# Minibinder substitutions against a Streptosporangiaceae PIN domain-containing protein

Target sequence: MTLPPLILDTGILTELGRGDLNLMEMIARWDEQGQPMVISAVAIAAASRDYGSKDSADLLLGITTMDQITVAGLREAEHGVVLASALNQTGLDWGDAHVAALADTSVCPILTLDGSQWTQAARAFDEPLHIIEIADPPDH

Starting binder sequence: MSEEISFSSVEEIIERLREALDELADRVERGEVDLSPIEIARFKTKLYVLLARIYERGELTEEDLEQFREILDEYFERFRRLQ

The site on this PIN domain-containing protein was mostly helical. The target's Leu21, Met24, Ala28, Leu59, Leu61, Gly62 and Ile63 formed a nonpolar patch, flanked by acidic Glu25 and Glu32 on one side and Asp55 and Asp58 on the other. The 83-residue binder met it with helix 2.

All structures and binding effects here were computed, and none were measured. Each variant was made from, and compared with, the best design so far, called the parent sequence. Substitutions are always in the binder.

## 1. Glutamate 66 to glutamine

Glu66, in helix 3, had no lasting contact with the target. With glutamine there, the modelled complex seemed about as tightly bound. Gln66 also stayed clear of the target, so the charge probably mattered little. The parent sequence was kept.

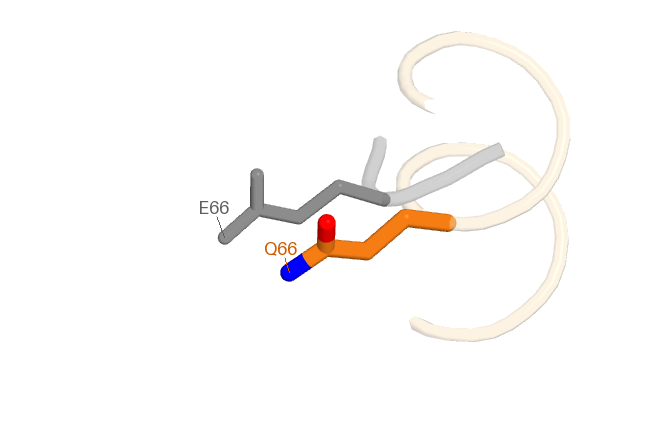
Glutamate 66 to glutamine, with the old side chain gray and the new one orange; target residues, blue in close-ups, are too distant to appear. These views use one predicted model apiece and draw its polar contacts as dashes; the text follows the consensus of the predictions, so the two can differ.

## 2. Lysine 44 to arginine, leucine 51 to methionine, alanine 52 to threonine

In helix 2, Lys44 formed salt bridges with target Asp55 and Asp58, Leu51 touched target Leu21, and Ala52 lay against target Leu21, Met24 and Glu25. The substitutions made predicted binding weaker and were dropped. The variant could not be placed reliably on the target, and no single change could be blamed.

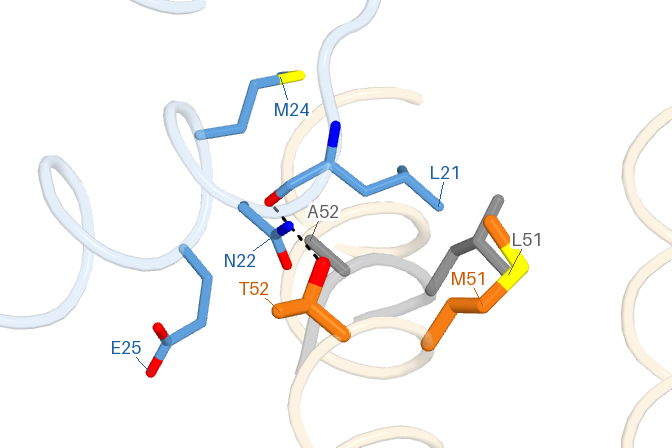
Alanine 52 to threonine and leucine 51 to methionine, with target Leu21, Asn22, Met24 and Glu25.

## 3. Isoleucine 38 to threonine

Ile38, in helix 2, rested on target Leu61 and Thr65. The threonine variant was predicted to be far better able to bind, and became the parent sequence.

Thr38 only grazed target Thr65. Elsewhere, binder Arg53 and Glu56 gained salt bridges to target Glu25 and Arg29 respectively, and binder Leu65 reached target Leu21, while some contacts with target Leu21 and Met24 were lost. The smaller side chain may have let the helix settle differently.

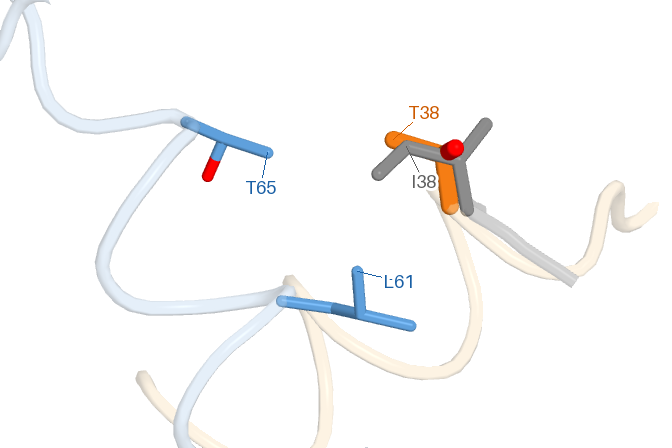
Isoleucine 38 to threonine, with target Leu61 and Thr65.

## 4. Aspartate 73 to asparagine

Asp73, in helix 3, sat near the similarly charged target Asp55. In predicted binding, the parent sequence held a large advantage and was kept. The variant had no dependable binding position. Removing a repulsion would ordinarily help, so the contacts did not explain this result.

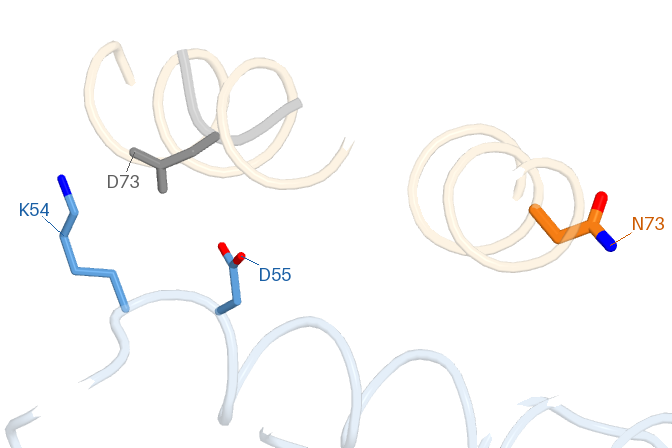
Aspartate 73 to asparagine, with target Lys54 and Asp55, the variant overlaid on the earlier design's pose.

## 5. Alanine 41 to glycine, threonine 45 to valine, alanine 52 to isoleucine

All three lay in helix 2. Ala41 touched target Asp58 and Leu61, and Ala52 touched target Leu21 and Glu25. Thr45 met target Gly62 and Ile63 and hydrogen-bonded to the target's Leu59 backbone. The predicted consequence was strengthened binding, and all three were carried forward.

Gly41 brushed target Asp58 and Gly62, Val45 lay against target Met24 and Gly62, and Ile52 kept alanine's partners. Binder Tyr48 and Val49 regained target Leu21 and Met24 respectively. Greasier side chains plausibly suited the nonpolar patch, though their separate effects were unknown.

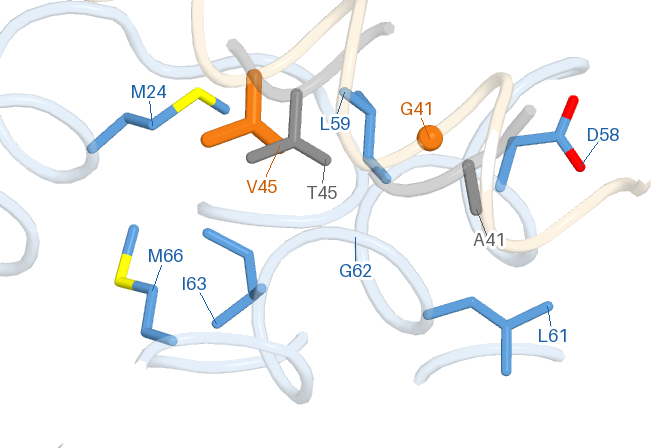
Threonine 45 to valine and alanine 41 to glycine, with target residues including Met24, Asp58, Leu59 and Gly62.

## 6. Leucine 65 to glutamine

Leu65, in helix 3, now touched target His140. Predicted binding went down with glutamine, and leucine stayed.

Gln65 made no persistent contact. Binder Arg69 left target Leu21, and binder Arg80 lost its salt bridges to target Asp55 and Asp58. The nonpolar leucine may have helped hold helix 3 against the target.

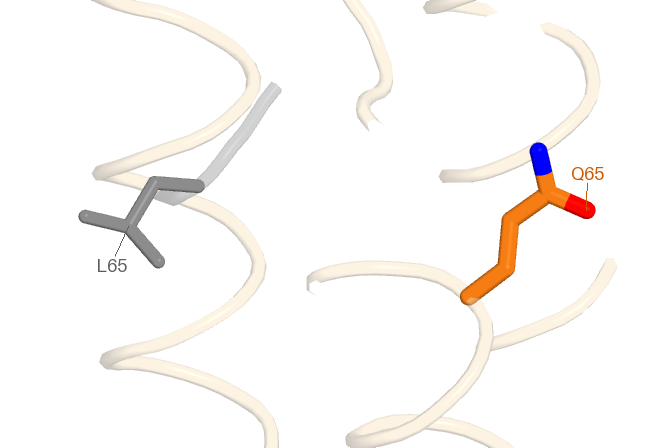
Leucine 65 to glutamine, with the old binder overlaid on the new pose and no target residue near enough to show.

## 7. Isoleucine 40 to arginine

Ile40, in helix 2, just reached target Asp58. With arginine, the modelled complex seemed more tightly bound, and this became the parent sequence.

Arg40 lay against target Asp58 and formed a salt bridge with it. Binder Arg69 also gained a hydrogen bond to the target's Arg18 backbone. A long, positive side chain probably suited this acidic edge better than a hydrocarbon.

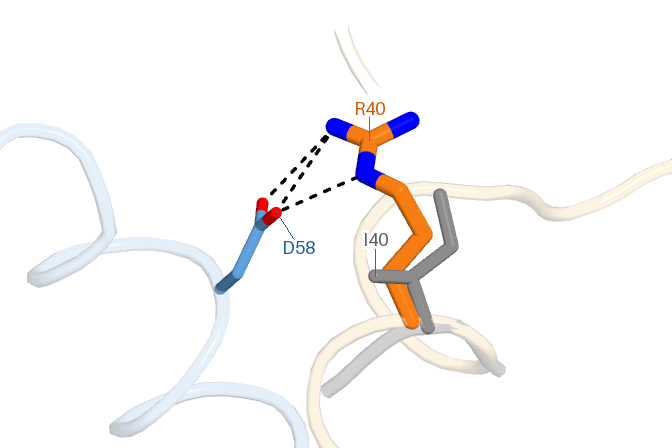
Isoleucine 40 to arginine, with target Asp58.

## 8. Phenylalanine 43 to leucine

Phe43, in helix 2, had no regular partner on the target. Leucine made predicted binding much weaker and was not kept.

Leu43 had no partner either. Binder Lys44 shifted toward target Asp58, and binder Tyr48 and Leu65 lost target Gly19 and Leu21 respectively. The aromatic ring may have supported the binder's own fold.

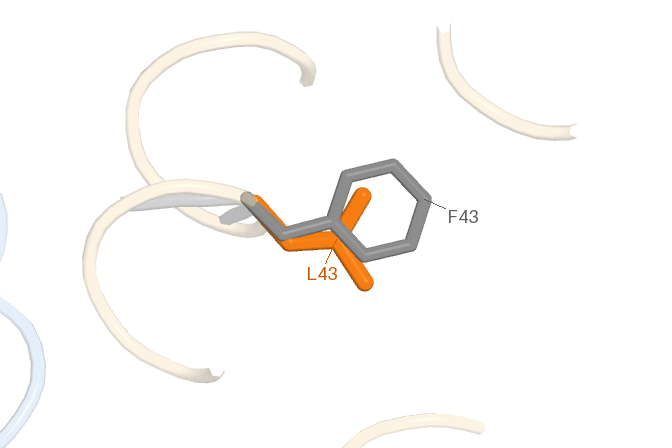
Phenylalanine 43 to leucine, with no target residue near enough to show.

## 9. Serine 9 to asparagine, leucine 65 to glutamine, phenylalanine 76 to alanine

Ser9 sat in a loop without steady target contact. In helix 3, Leu65 now rested on target Leu21, and Phe76 grazed target Asp55. The variant was predicted to be far less able to bind and was discarded.

None of the new residues held a target contact, and binder Arg69 lost its hydrogen bond to target Arg18. Losing two large nonpolar side chains may have unsettled helix 3.

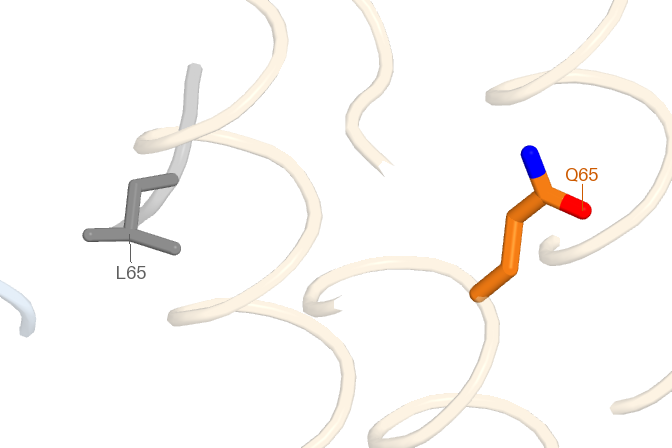
Leucine 65 to glutamine, with the old binder overlaid on the new pose and no target residue in range.

## 10. Arginine 42 to lysine, leucine 65 to glutamine, phenylalanine 76 to alanine

Arg42, in helix 2, touched target Thr65, while Leu65 met target Leu21 and Phe76 skimmed target Asp55. The predicted advantage went to the parent sequence by a wide margin, so it stayed.

Each new residue touched the same partner, but binder Val45 and Val49 lost target Met24. The two substitutions shared with variant 9 were the likelier cause, although Lys42 was never tested alone.

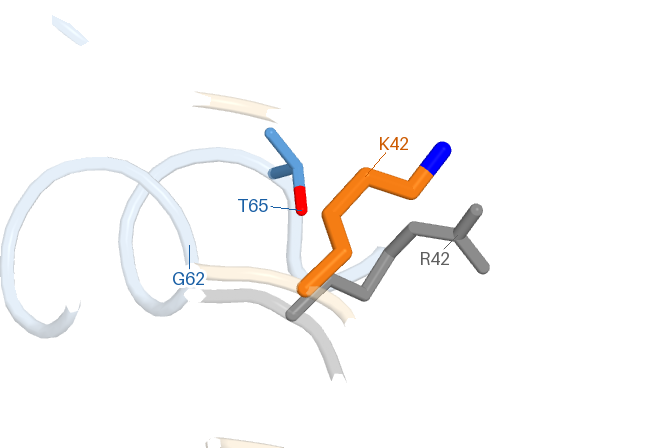
Arginine 42 to lysine, with target Gly62 and Thr65.

## 11. Leucine 65 to glutamine, glutamate 66 to glutamine, arginine 69 to lysine

In helix 3, Leu65 and Arg69 touched target Leu21, and Glu66 brushed target His140. Arg69 also hydrogen-bonded to the target backbone at Arg18 and Gly19. The predicted consequence was greatly weakened binding, and the set was dropped.

All three positions lost their contacts, suggesting that this end of helix 3 had loosened. Gln65 was a likely contributor, given variant 6.

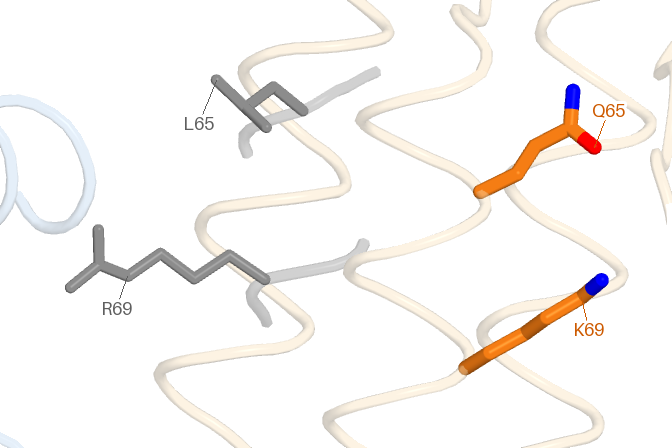
Arginine 69 to lysine and leucine 65 to glutamine, with the old binder overlaid on the new pose and no target residue in range.

## 12. Valine 49 to tyrosine, arginine 53 to histidine, glutamate 56 to lysine

In helix 2, Val49 lay against target Met24, Glu25 and Ala28. Arg53 formed salt bridges with target Glu25 and Glu32, and Glu56 sat near the like charge of target Glu25. Predicted binding fell sharply, and the parent sequence stood.

Tyr49 touched target Ala28 and Met24, hydrogen-bonding to the latter's backbone. Lys56 paired with target Glu25, but His53 engaged nothing. One new salt bridge may not have offset two lost ones, and tyrosine may have crowded the patch.

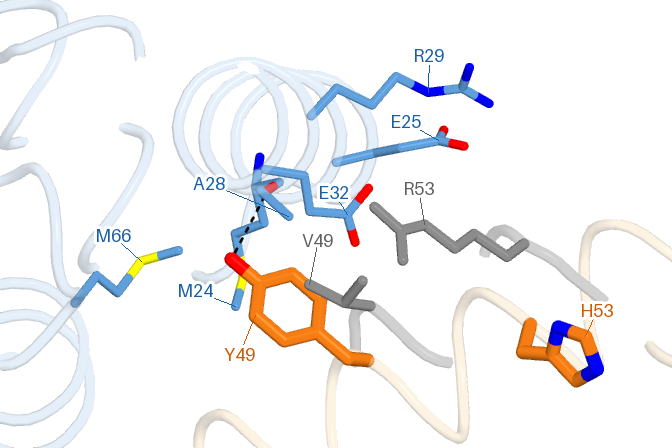
Valine 49 to tyrosine and arginine 53 to histidine, with target residues including Met24, Glu25, Ala28 and Glu32.

## 13. Arginine 40 to lysine

Arg40 formed a salt bridge with target Asp58. With lysine, the modelled complex seemed more loosely bound, so arginine stayed. Lys40 made only glancing contact, much as isoleucine had. Charge alone appeared insufficient, perhaps because the pairing needed arginine's reach and broad guanidinium group.

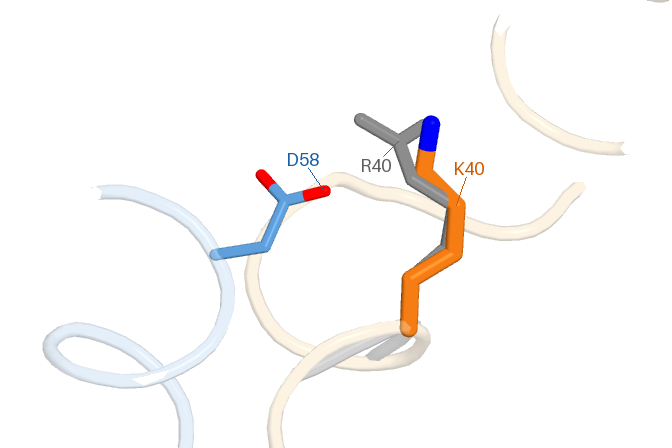
Arginine 40 to lysine, with target Asp58.

## 14. Valine 49 to methionine

Val49 rested on target Met24, Glu25 and Ala28. Methionine made predicted binding weaker and was not kept. Met49 touched the same residues, but binder Arg53 no longer lay closely against target Glu25. Together with variant 12, this suggested a preference for a compact side chain.

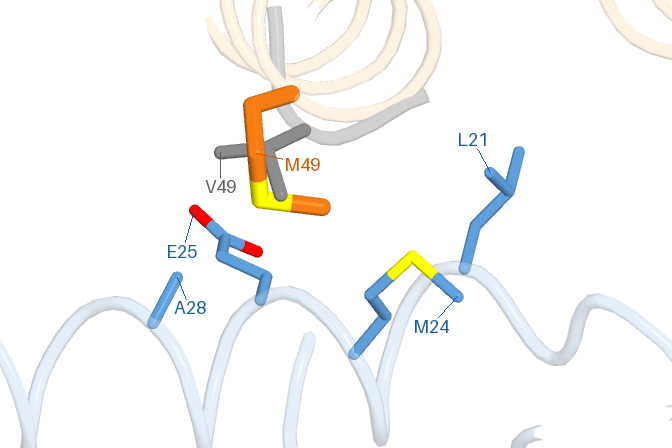
Valine 49 to methionine, with target Leu21, Met24, Glu25 and Ala28.

## 15. Glutamate 66 to glutamine

In this parent sequence, Glu66 lightly touched target His140. The variant was predicted to be about as able to bind, and glutamate stayed. Gln66 lost that touch, which apparently contributed little.

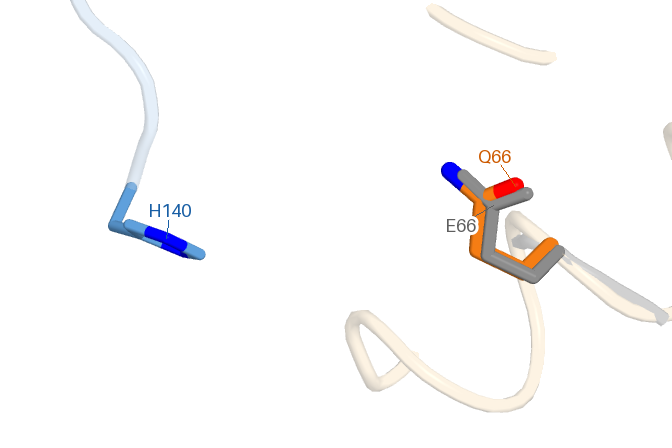
Glutamate 66 to glutamine, with target His140.

## 16. Arginine 69 to lysine

Arg69 touched target Leu21 and hydrogen-bonded to the target backbone at Arg18 and Gly19. Predicted binding was roughly a tie, and the parent sequence was kept. Lys69 retained only the contact with target Leu21, so the hydrogen bonds seemed dispensable. This pointed further to Gln65 in variant 11.

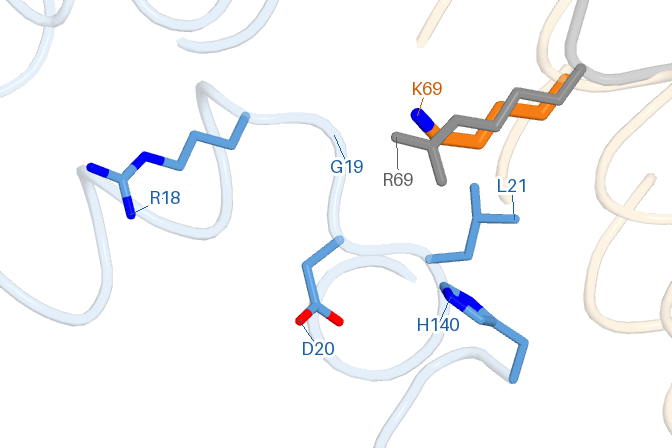
Arginine 69 to lysine, with target Arg18, Gly19, Asp20, Leu21 and His140.

## The best design

Variant 7 was the best overall, carrying Thr38, Arg40, Gly41, Val45 and Ile52. It had a confidently modelled interface and was predicted to bind far better than the starting design.

Final binder sequence: MSEEISFSSVEEIIERLREALDELADRVERGEVDLSPTERGRFKVKLYVLLIRIYERGELTEEDLEQFREILDEYFERFRRLQ

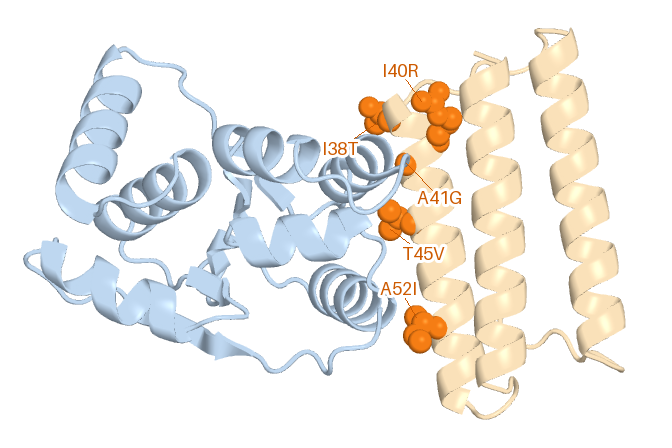
The final complex, with the target pale blue, the binder pale orange and side chains that differ from the start as orange spheres.

## What the target wanted from a binder

The predictions favored a nonpolar face on helix 2, with binder Val45, Tyr48, Val49 and Ile52 covering the patch around target Leu21, Met24 and Leu59. Position 49 did best as compact valine, and position 38 did better as threonine than isoleucine.

They also favored positive side chains at the acidic flanks. Binder Arg40 paired with target Asp58, where lysine was a poor replacement. Binder Lys44 and Arg80 met target Asp55, and binder Arg53 met target Glu25 and Glu32, though none of these three was tested alone.

Binder positions 66 and 69 tolerated conservative changes. The predictions argued against glutamine at 65, leucine at 43 and asparagine at 73, and less directly against alanine at 76. Binder Phe43 and Asp73 appeared worth keeping even though neither made an obviously favorable contact with the target.